# Side-chain replacements in a minibinder against a Bradyrhizobium cupin

The target, a cupin type-2 domain-containing protein from Bradyrhizobium: MNQPQPVKDASPLYEVERRAEHATRPGFRIVELQLSATQKVPWHTHSNISDTFYVLEGQMRLFLQDPKEEVNLRPGEVYAVRPTRPHLVTNAGTTSLTFLVLQGVGEYDFVPLLKS

The starting 94-residue helical binder: DEEEERREREREEGQIEFERSLRKIIRKMTVDQLEQRIKVYKRLIKDLRKRLKKAKDDKEIRENFKEIIEDLEKARDLIKEFRDKKEKKEKRRR

Co-folded model of the target and the binder:
Amino acid sequence: MNQPQPVKDASPLYEVERRAEHATRPGFRIVELQLSATQKVPWHTHSNISDTFYVLEGQMRLFLQDPKEEVNLRPGEVYAVRPTRPHLVTNAGTTSLTFLVLQGVGEYDFVPLLKS
Amino acid sequence: DEEEERREREREEGQIEFERSLRKIIRKMTVDQLEQRIKVYKRLIKDLRKRLKKAKDDKEIRENFKEIIEDLEKARDLIKEFRDKKEKKEKRRR
Repeated sequence: MNQPQPVKDASPLYEVERRAEHATRPGFRIVELQLSATQKVPWHTHSNISDTFYVLEGQMRLFLQDPKEEVNLRPGEVYAVRPTRPHLVTNAGTTSLTFLVLQGVGEYDFVPLLKS
Repeated sequence: DEEEERREREREEGQIEFERSLRKIIRKMTVDQLEQRIKVYKRLIKDLRKRLKKAKDDKEIRENFKEIIEDLEKARDLIKEFRDKKEKKEKRRR
């Protein structure tokens, strides 16, 4: 595959300790994710929606492109990633990272990227 | 109509399942963890209210924001209820 294909359901593409959908409506949803110290949401983009992260527990390290940026988030901190901007969500700590992500407004997809 | 009734039923069923799941999660949390979650929900609700104001020309988007805000407010209040109960319990154990 020379170009990754968008998917509507990203849950099979990476492992998490816990996933819960808080709300789902046409055009946006709110999901809670819990990542172990080694789990991550791999490099990806969304064609139409923003990801806005709200950290509940632990330490998040986001890696972004366009432009290249590294952002660290503590509990209570918030960061929004615009549509099409590549990003990688990692756990910067040694305990579980728990966060909410608001995904919208627009049609959801998940475009995995083959990056290292 | 029939589509609206089905959508309403699906929303109600989803809300019940979300509340059940949330109770399982927060039941084991400390007072500090519950307080942090309350603060985050307040911030999220505030952010959604701002988006609602900006979407005044799109009735469907406005209704979706209102519904989500309502669901989150119920969740926040449930978390507050657990925090209050757990706070009383911790005081009695001292």

The target site is mostly beta strand. Phe28, Ile30, Tyr54, Leu56, Leu100 and Leu102 offer nonpolar surface, accompanied by His22, the charged Arg18, Arg25, Glu32 and Glu57, and loops carrying Pro26, Pro75 and Val105. All structures and outcomes here are computed, with no measured affinities behind them.

Every replacement is in the binder, and each mutant is compared with its parent, the best design so far.

## Gln36Met and Phe65Ala

Gln36, in helix 2, rests on target Pro75; Phe65, in helix 3, meets target Phe28 and Val105. The mutant comes out ahead in the prediction and becomes the parent. Met36 adds target Leu56 and Gly76, while Ala65 keeps only Phe28. Methionine's flexible, nonpolar chain may suit its patch, though either replacement could supply the gain.

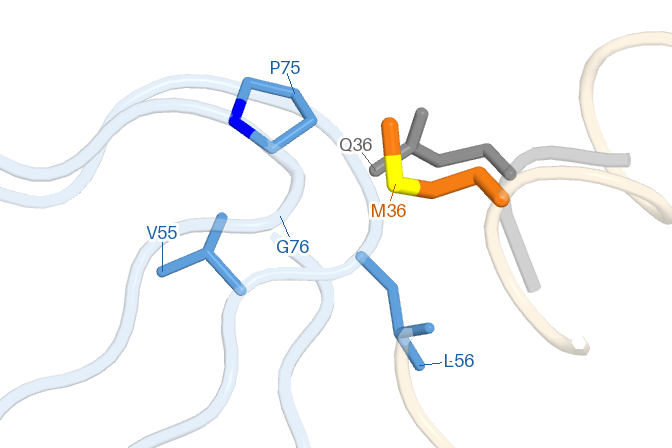
Gln36Met beside target Leu56, Pro75 and Gly76, with the old side chain gray, the new one orange and target residues blue. Dashes in these pictures mark polar contacts in a single prediction; some don't hold up in repeat predictions, and the text doesn't count them.

## Phe18Tyr and Met36Ile

Phe18, in helix 1, leans on target His22, and Met36 spans target Leu56, Pro75 and Gly76. The prediction is about level with the parent, which stays. Tyr18 adds a hydrogen bond to His22 and the shorter Ile36 loses Gly76; the effects may be small or may cancel.

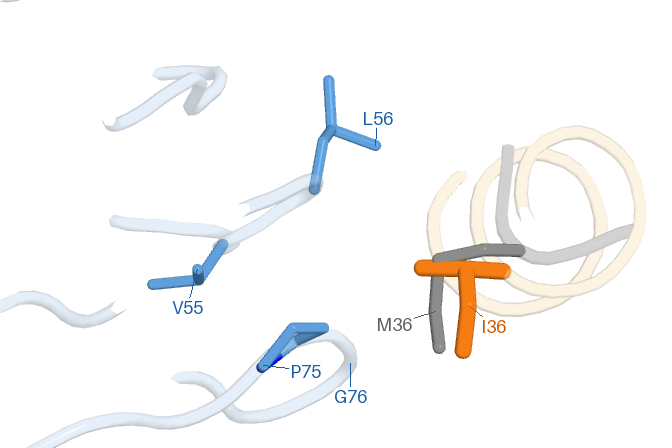
Met36Ile with target Leu56, Pro75 and Gly76.

## Asn64His and Ile68Leu

In helix 3, Asn64 hydrogen-bonds to the target's Pro26 backbone and touches Arg25 and Phe28; Ile68 contacts target Ala23, Arg25 and Phe28. Expected affinity hardly moves. His64 loses the hydrogen bond and Leu68 reaches target Ile30 instead of Ala23 and Arg25. Both still cover Phe28, which may be enough.

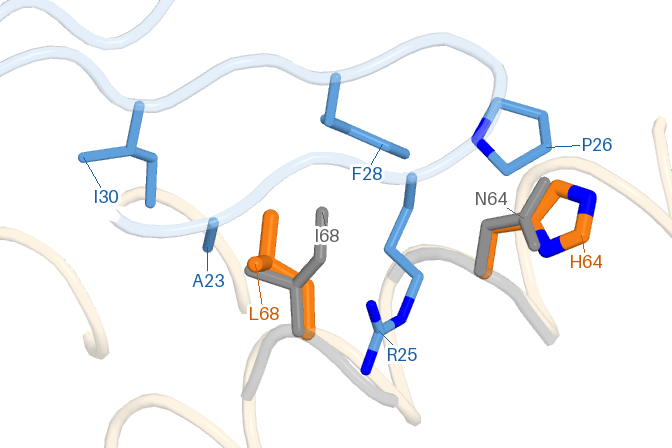
Asn64His and Ile68Leu near target Arg25, Pro26, Phe28 and Ile30.

## Phe18Leu and Leu44Asn

Phe18 touches target His22, while Leu44, midway along helix 2, sits against target Ile30, Tyr54 and Leu102. This pair is expected to reduce affinity sharply. Leu18 retains His22, but Asn44 keeps only Tyr54. A polar amide on a hydrophobic patch is the likelier culprit.

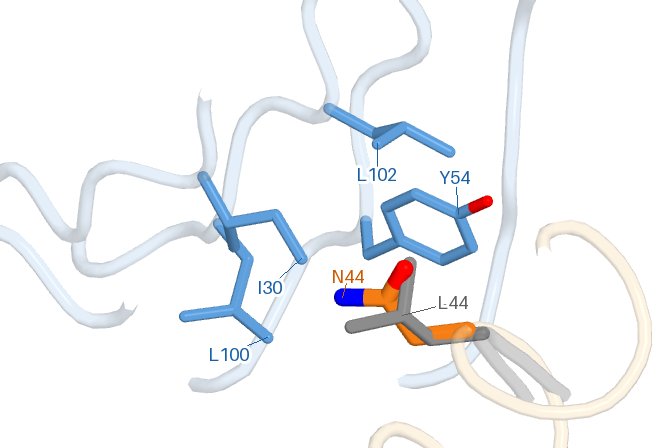
Leu44Asn facing target Ile30, Tyr54 and Leu102.

## Leu44Gly and Glu60Asn

Leu44 covers that same patch, and Glu60, in helix 3, grazes target Pro26. The mutant falls far behind in the prediction. Gly44 scarcely reaches target Tyr54, and Asn60 has no lasting contact. Glycine probably leaves a cavity and may also loosen the helix.

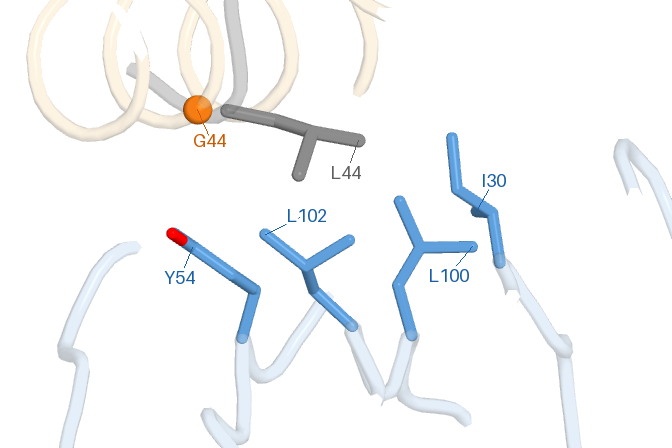
Leu44Gly with target Ile30, Tyr54 and Leu102.

## Arg37Phe and Tyr41His

In helix 2, Arg37 forms a salt bridge with target Glu32 and touches Leu56, despite the like charge of target Arg18 nearby. Tyr41 hydrogen-bonds to target His22 and meets Leu100. Predicted binding is far weaker. The mutant cannot be placed reliably, so new contacts are unknown; losing the salt bridge may contribute.

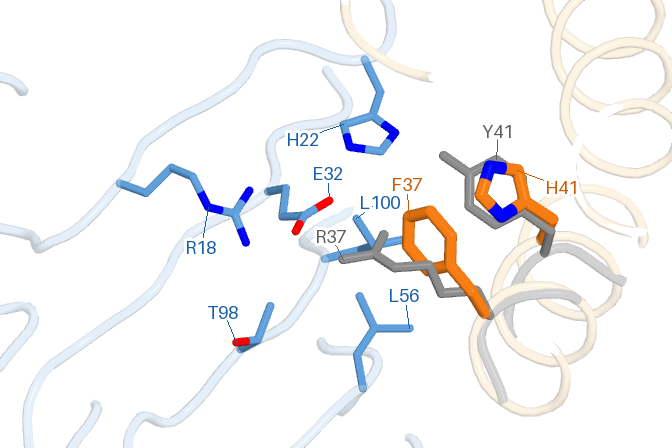
Arg37Phe and Tyr41His laid onto the parent's pose, near target His22, Glu32, Leu56 and Leu100.

## Arg43Tyr and Glu60Asp

Arg43, in helix 2, lies across target Tyr54 and Val78; Glu60 brushes target Pro26. The prediction is essentially unchanged. Tyr43 keeps Tyr54 alone and Asp60 makes no persistent contact, suggesting that neither original side chain is essential.

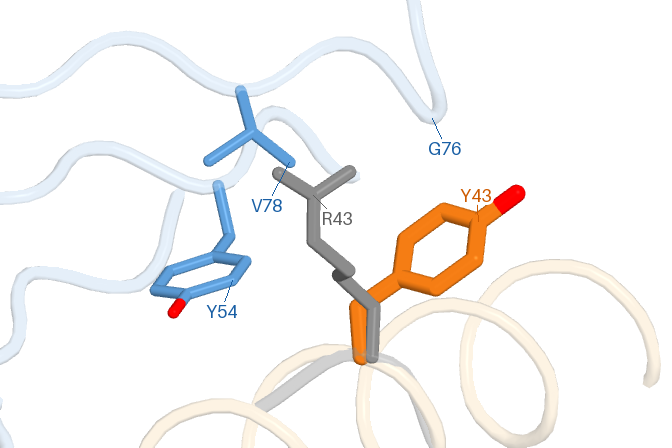
Arg43Tyr beside target Tyr54 and Val78.

## Arg37His and Asp71Tyr

Each original residue makes a salt bridge, Arg37 to target Glu32 and Asp71, in helix 3, to target Arg25. The mutant roughly ties in the prediction, so the parent stays. The binder shifts: His37 hydrogen-bonds to target Tyr54, while Tyr71 hydrogen-bonds to target Arg25 and the His22 backbone and contacts Ala23 and Ile30. These interactions plausibly compensate for both lost bridges.

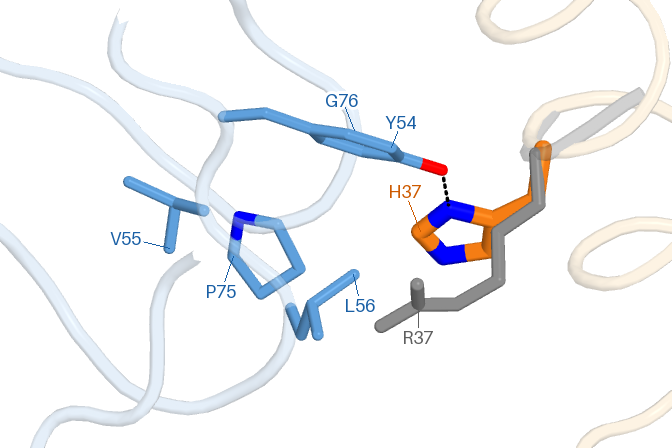
Arg37His near target Tyr54 and Leu56, with the old binder laid onto the new pose.

## Arg37Leu and Leu48Arg

Arg37 pairs with target Glu32, and Leu48, further along helix 2, nestles against target Phe28 and Leu102. A large loss of affinity is predicted. The binder docks differently, with Leu37 on target Ile30 and Arg48 at target Leu56 and Glu57. Despite a new salt bridge to Glu57, removing one charge from its partner and placing another at a hydrophobic position probably undoes the original fit.

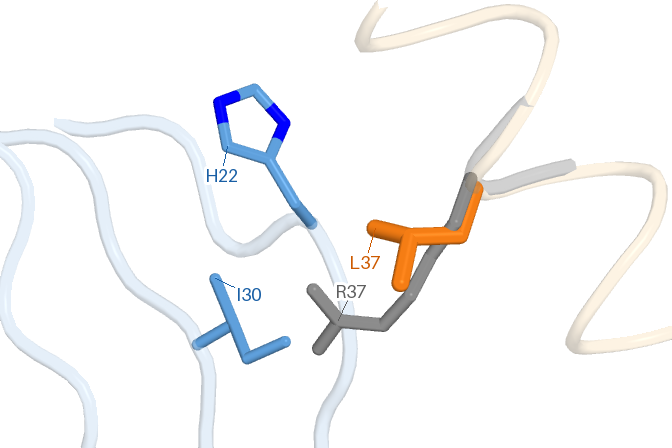
Arg37Leu near target His22 and Ile30, with the old binder laid onto the new pose.

## Tyr41Trp and Leu48Met

Tyr41 contacts target His22 and Leu100, hydrogen-bonding to the former; Leu48 meets target Phe28 and Leu102. Together the replacements are expected to enhance affinity, and this mutant becomes the parent. Both keep their neighbors, although the hydrogen bond disappears, and binder Arg51 now reaches Phe28. A broader ring and a more pliable chain may fit more closely, but their contributions cannot be separated.

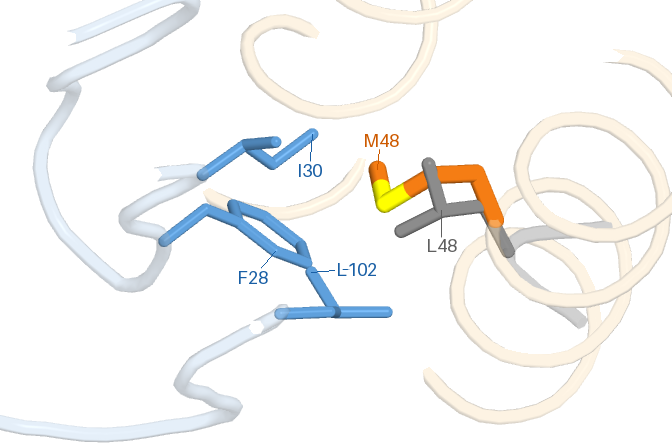
Leu48Met with target Phe28, Ile30 and Leu102.

## Gly14Ala and Gln33Arg

Gly14, in helix 1, has no regular target partner; Gln33, in helix 2, hydrogen-bonds to target Glu57. The prediction shows little difference, and neither replacement is kept. Ala14 also stays clear of the target, while Arg33 forms a salt bridge with Glu57, perhaps merely exchanging one polar interaction for a comparable one.

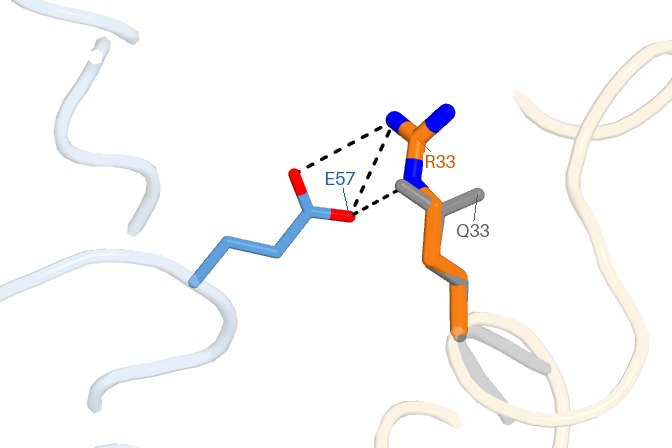
Gln33Arg opposite target Glu57.

## Met36Trp and Glu60Gly

Met36 lies over target Leu56, Pro75 and Gly76, and Glu60 only skims target Pro26. In the prediction, the mutant comes out far behind. Trp36 loses Leu56, and Gly60 has no stable contact. The rigid indole may be too bulky here, or glycine may destabilize helix 3.

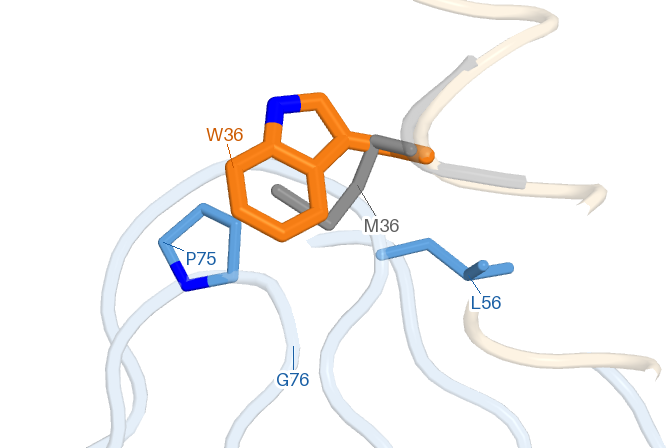
Met36Trp beside target Leu56, Pro75 and Gly76.

## Gln33Lys and Ala65Glu

Gln33 hydrogen-bonds to target Glu57, and Ala65 touches target Phe28. This combination is expected to reduce affinity. Lys33 makes a salt bridge with Glu57, as arginine did without apparent harm, whereas Glu65 loses Phe28. Suspicion therefore falls on the carboxylate, a poor partner for a nonpolar ring.

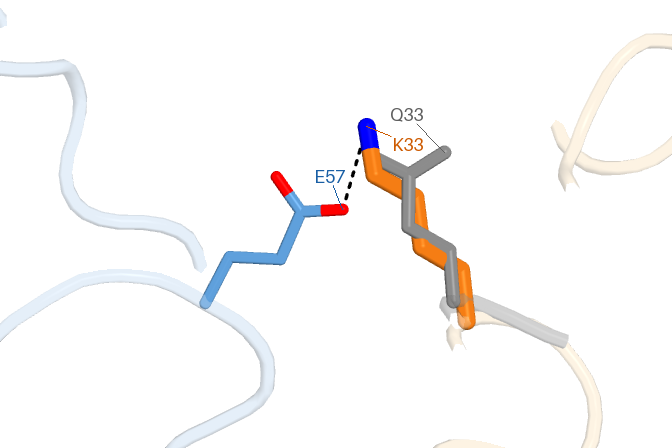
Gln33Lys opposite target Glu57.

## Arg37Asn and Asn64Leu

Arg37 bridges to target Glu32, while Asn64 hydrogen-bonds to the target's Pro26 backbone and touches Arg25 and Phe28. Predicted affinity drops steeply. The binder shifts, Asn37 hydrogen-bonds to target Tyr54, and Leu64 retains only Pro26. His37 made a similar move at little cost, but alongside Tyr71; here two polar links are lost, apparently without enough compensation.

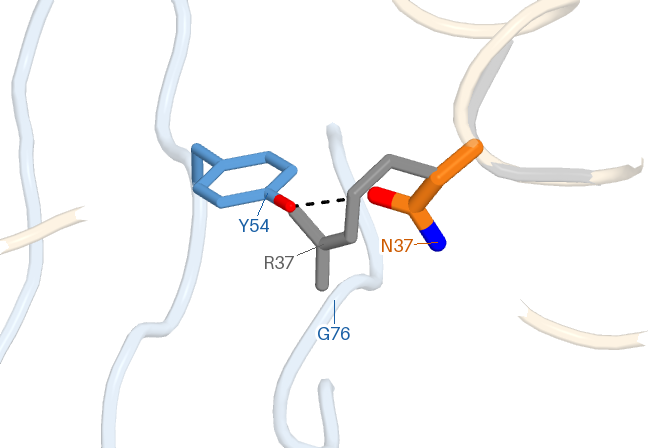
Arg37Asn near target Tyr54 and Gly76, with the old binder laid onto the new pose.

## Arg43Met and Leu44His

Arg43 touches target Tyr54 and Val78, and Leu44 contacts target Ile30, Tyr54 and Leu102. The prediction puts this mutant far behind. Both new residues keep those partners, so their contacts do not explain the loss. Burying a polar imidazole at position 44 may be costly, consistent with the asparagine mutant.

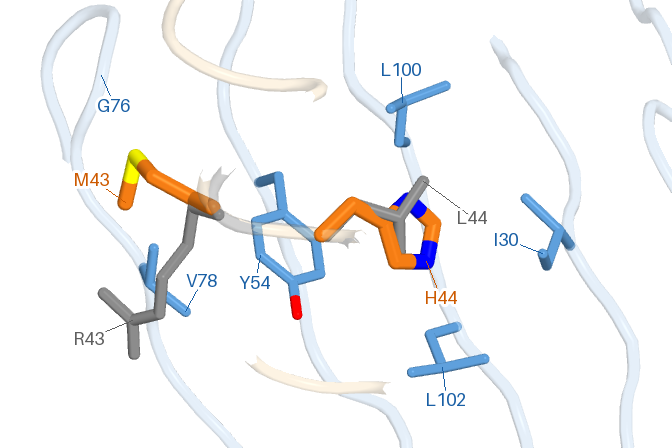
Arg43Met and Leu44His against target Ile30, Tyr54, Val78 and Leu102.

## Ile25Ala and Leu72Val

Ile25, in helix 1, lightly contacts target Arg18, Ala20, His22 and Glu32; Leu72, in helix 3, rests on target Ile30. Shortening both is expected to reduce affinity. Ala25 loses touch with the target and Val72 only just reaches Ile30, so reduced nonpolar coverage is a plausible cause.

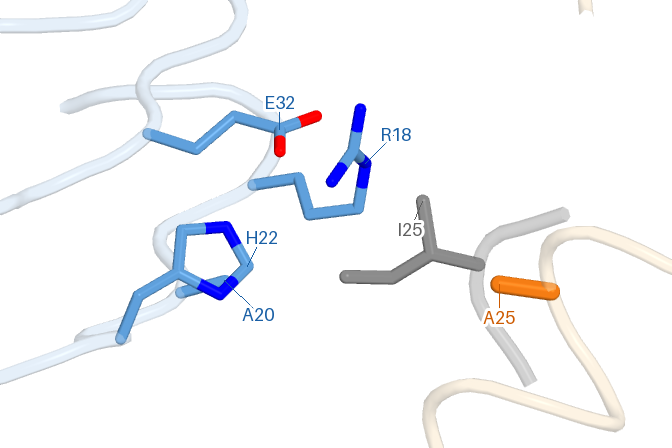
Ile25Ala near target Arg18, Ala20, His22 and Glu32.

## The final design

The best design carries Gln36Met, Tyr41Trp, Leu48Met and Phe65Ala. It comes out far ahead of the start in the prediction, with a confidently modelled interface.

Its sequence: DEEEERREREREEGQIEFERSLRKIIRKMTVDQLEMRIKVWKRLIKDMRKRLKKAKDDKEIRENAKEIIEDLEKARDLIKEFRDKKEKKEKRRR

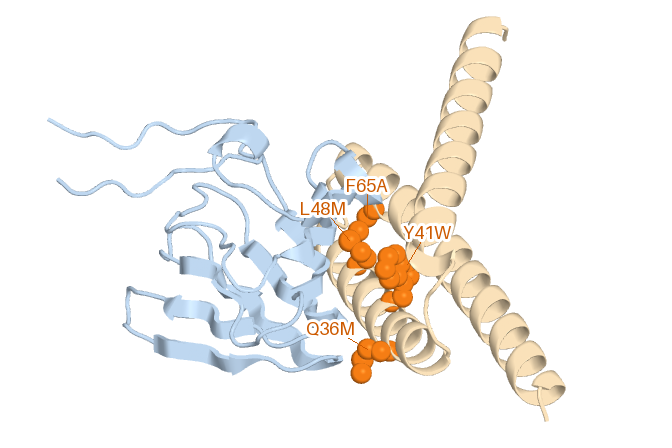
The final complex, with the target pale blue, the binder pale orange and side chains that differ from the start as orange spheres.

## What this target wants

The predictions favor a hydrophobic stripe along binder helix 2: Met36 over target Leu56 and Pro75, Val40 on Tyr54 and Leu56, Trp41 on His22 and Leu100, Leu44 on Ile30, Tyr54 and Leu102, and Met48 on Phe28 and Leu102. Helix 3 extends it, with a small nonpolar residue at 65, isoleucine or leucine at 68 and leucine at 72.

Around this stripe, they favor keeping binder Arg37 paired with target Glu32, since every mutant replacing it moves or loses its pose. Binder Asp47 and Arg51 hydrogen-bond to target Tyr54 and Thr52, and binder Glu67 and Asp71 complement target Arg25. Binder positions 33 and 43 look more permissive, and extra salt bridges bring no evident gain.

Although every replacement was tested in a pair, the predictions argue most consistently against polar residues or glycine at binder position 44. More tentatively, they disfavor charge at 48 or 65, tryptophan at 36, and shortening 25 and 72 together.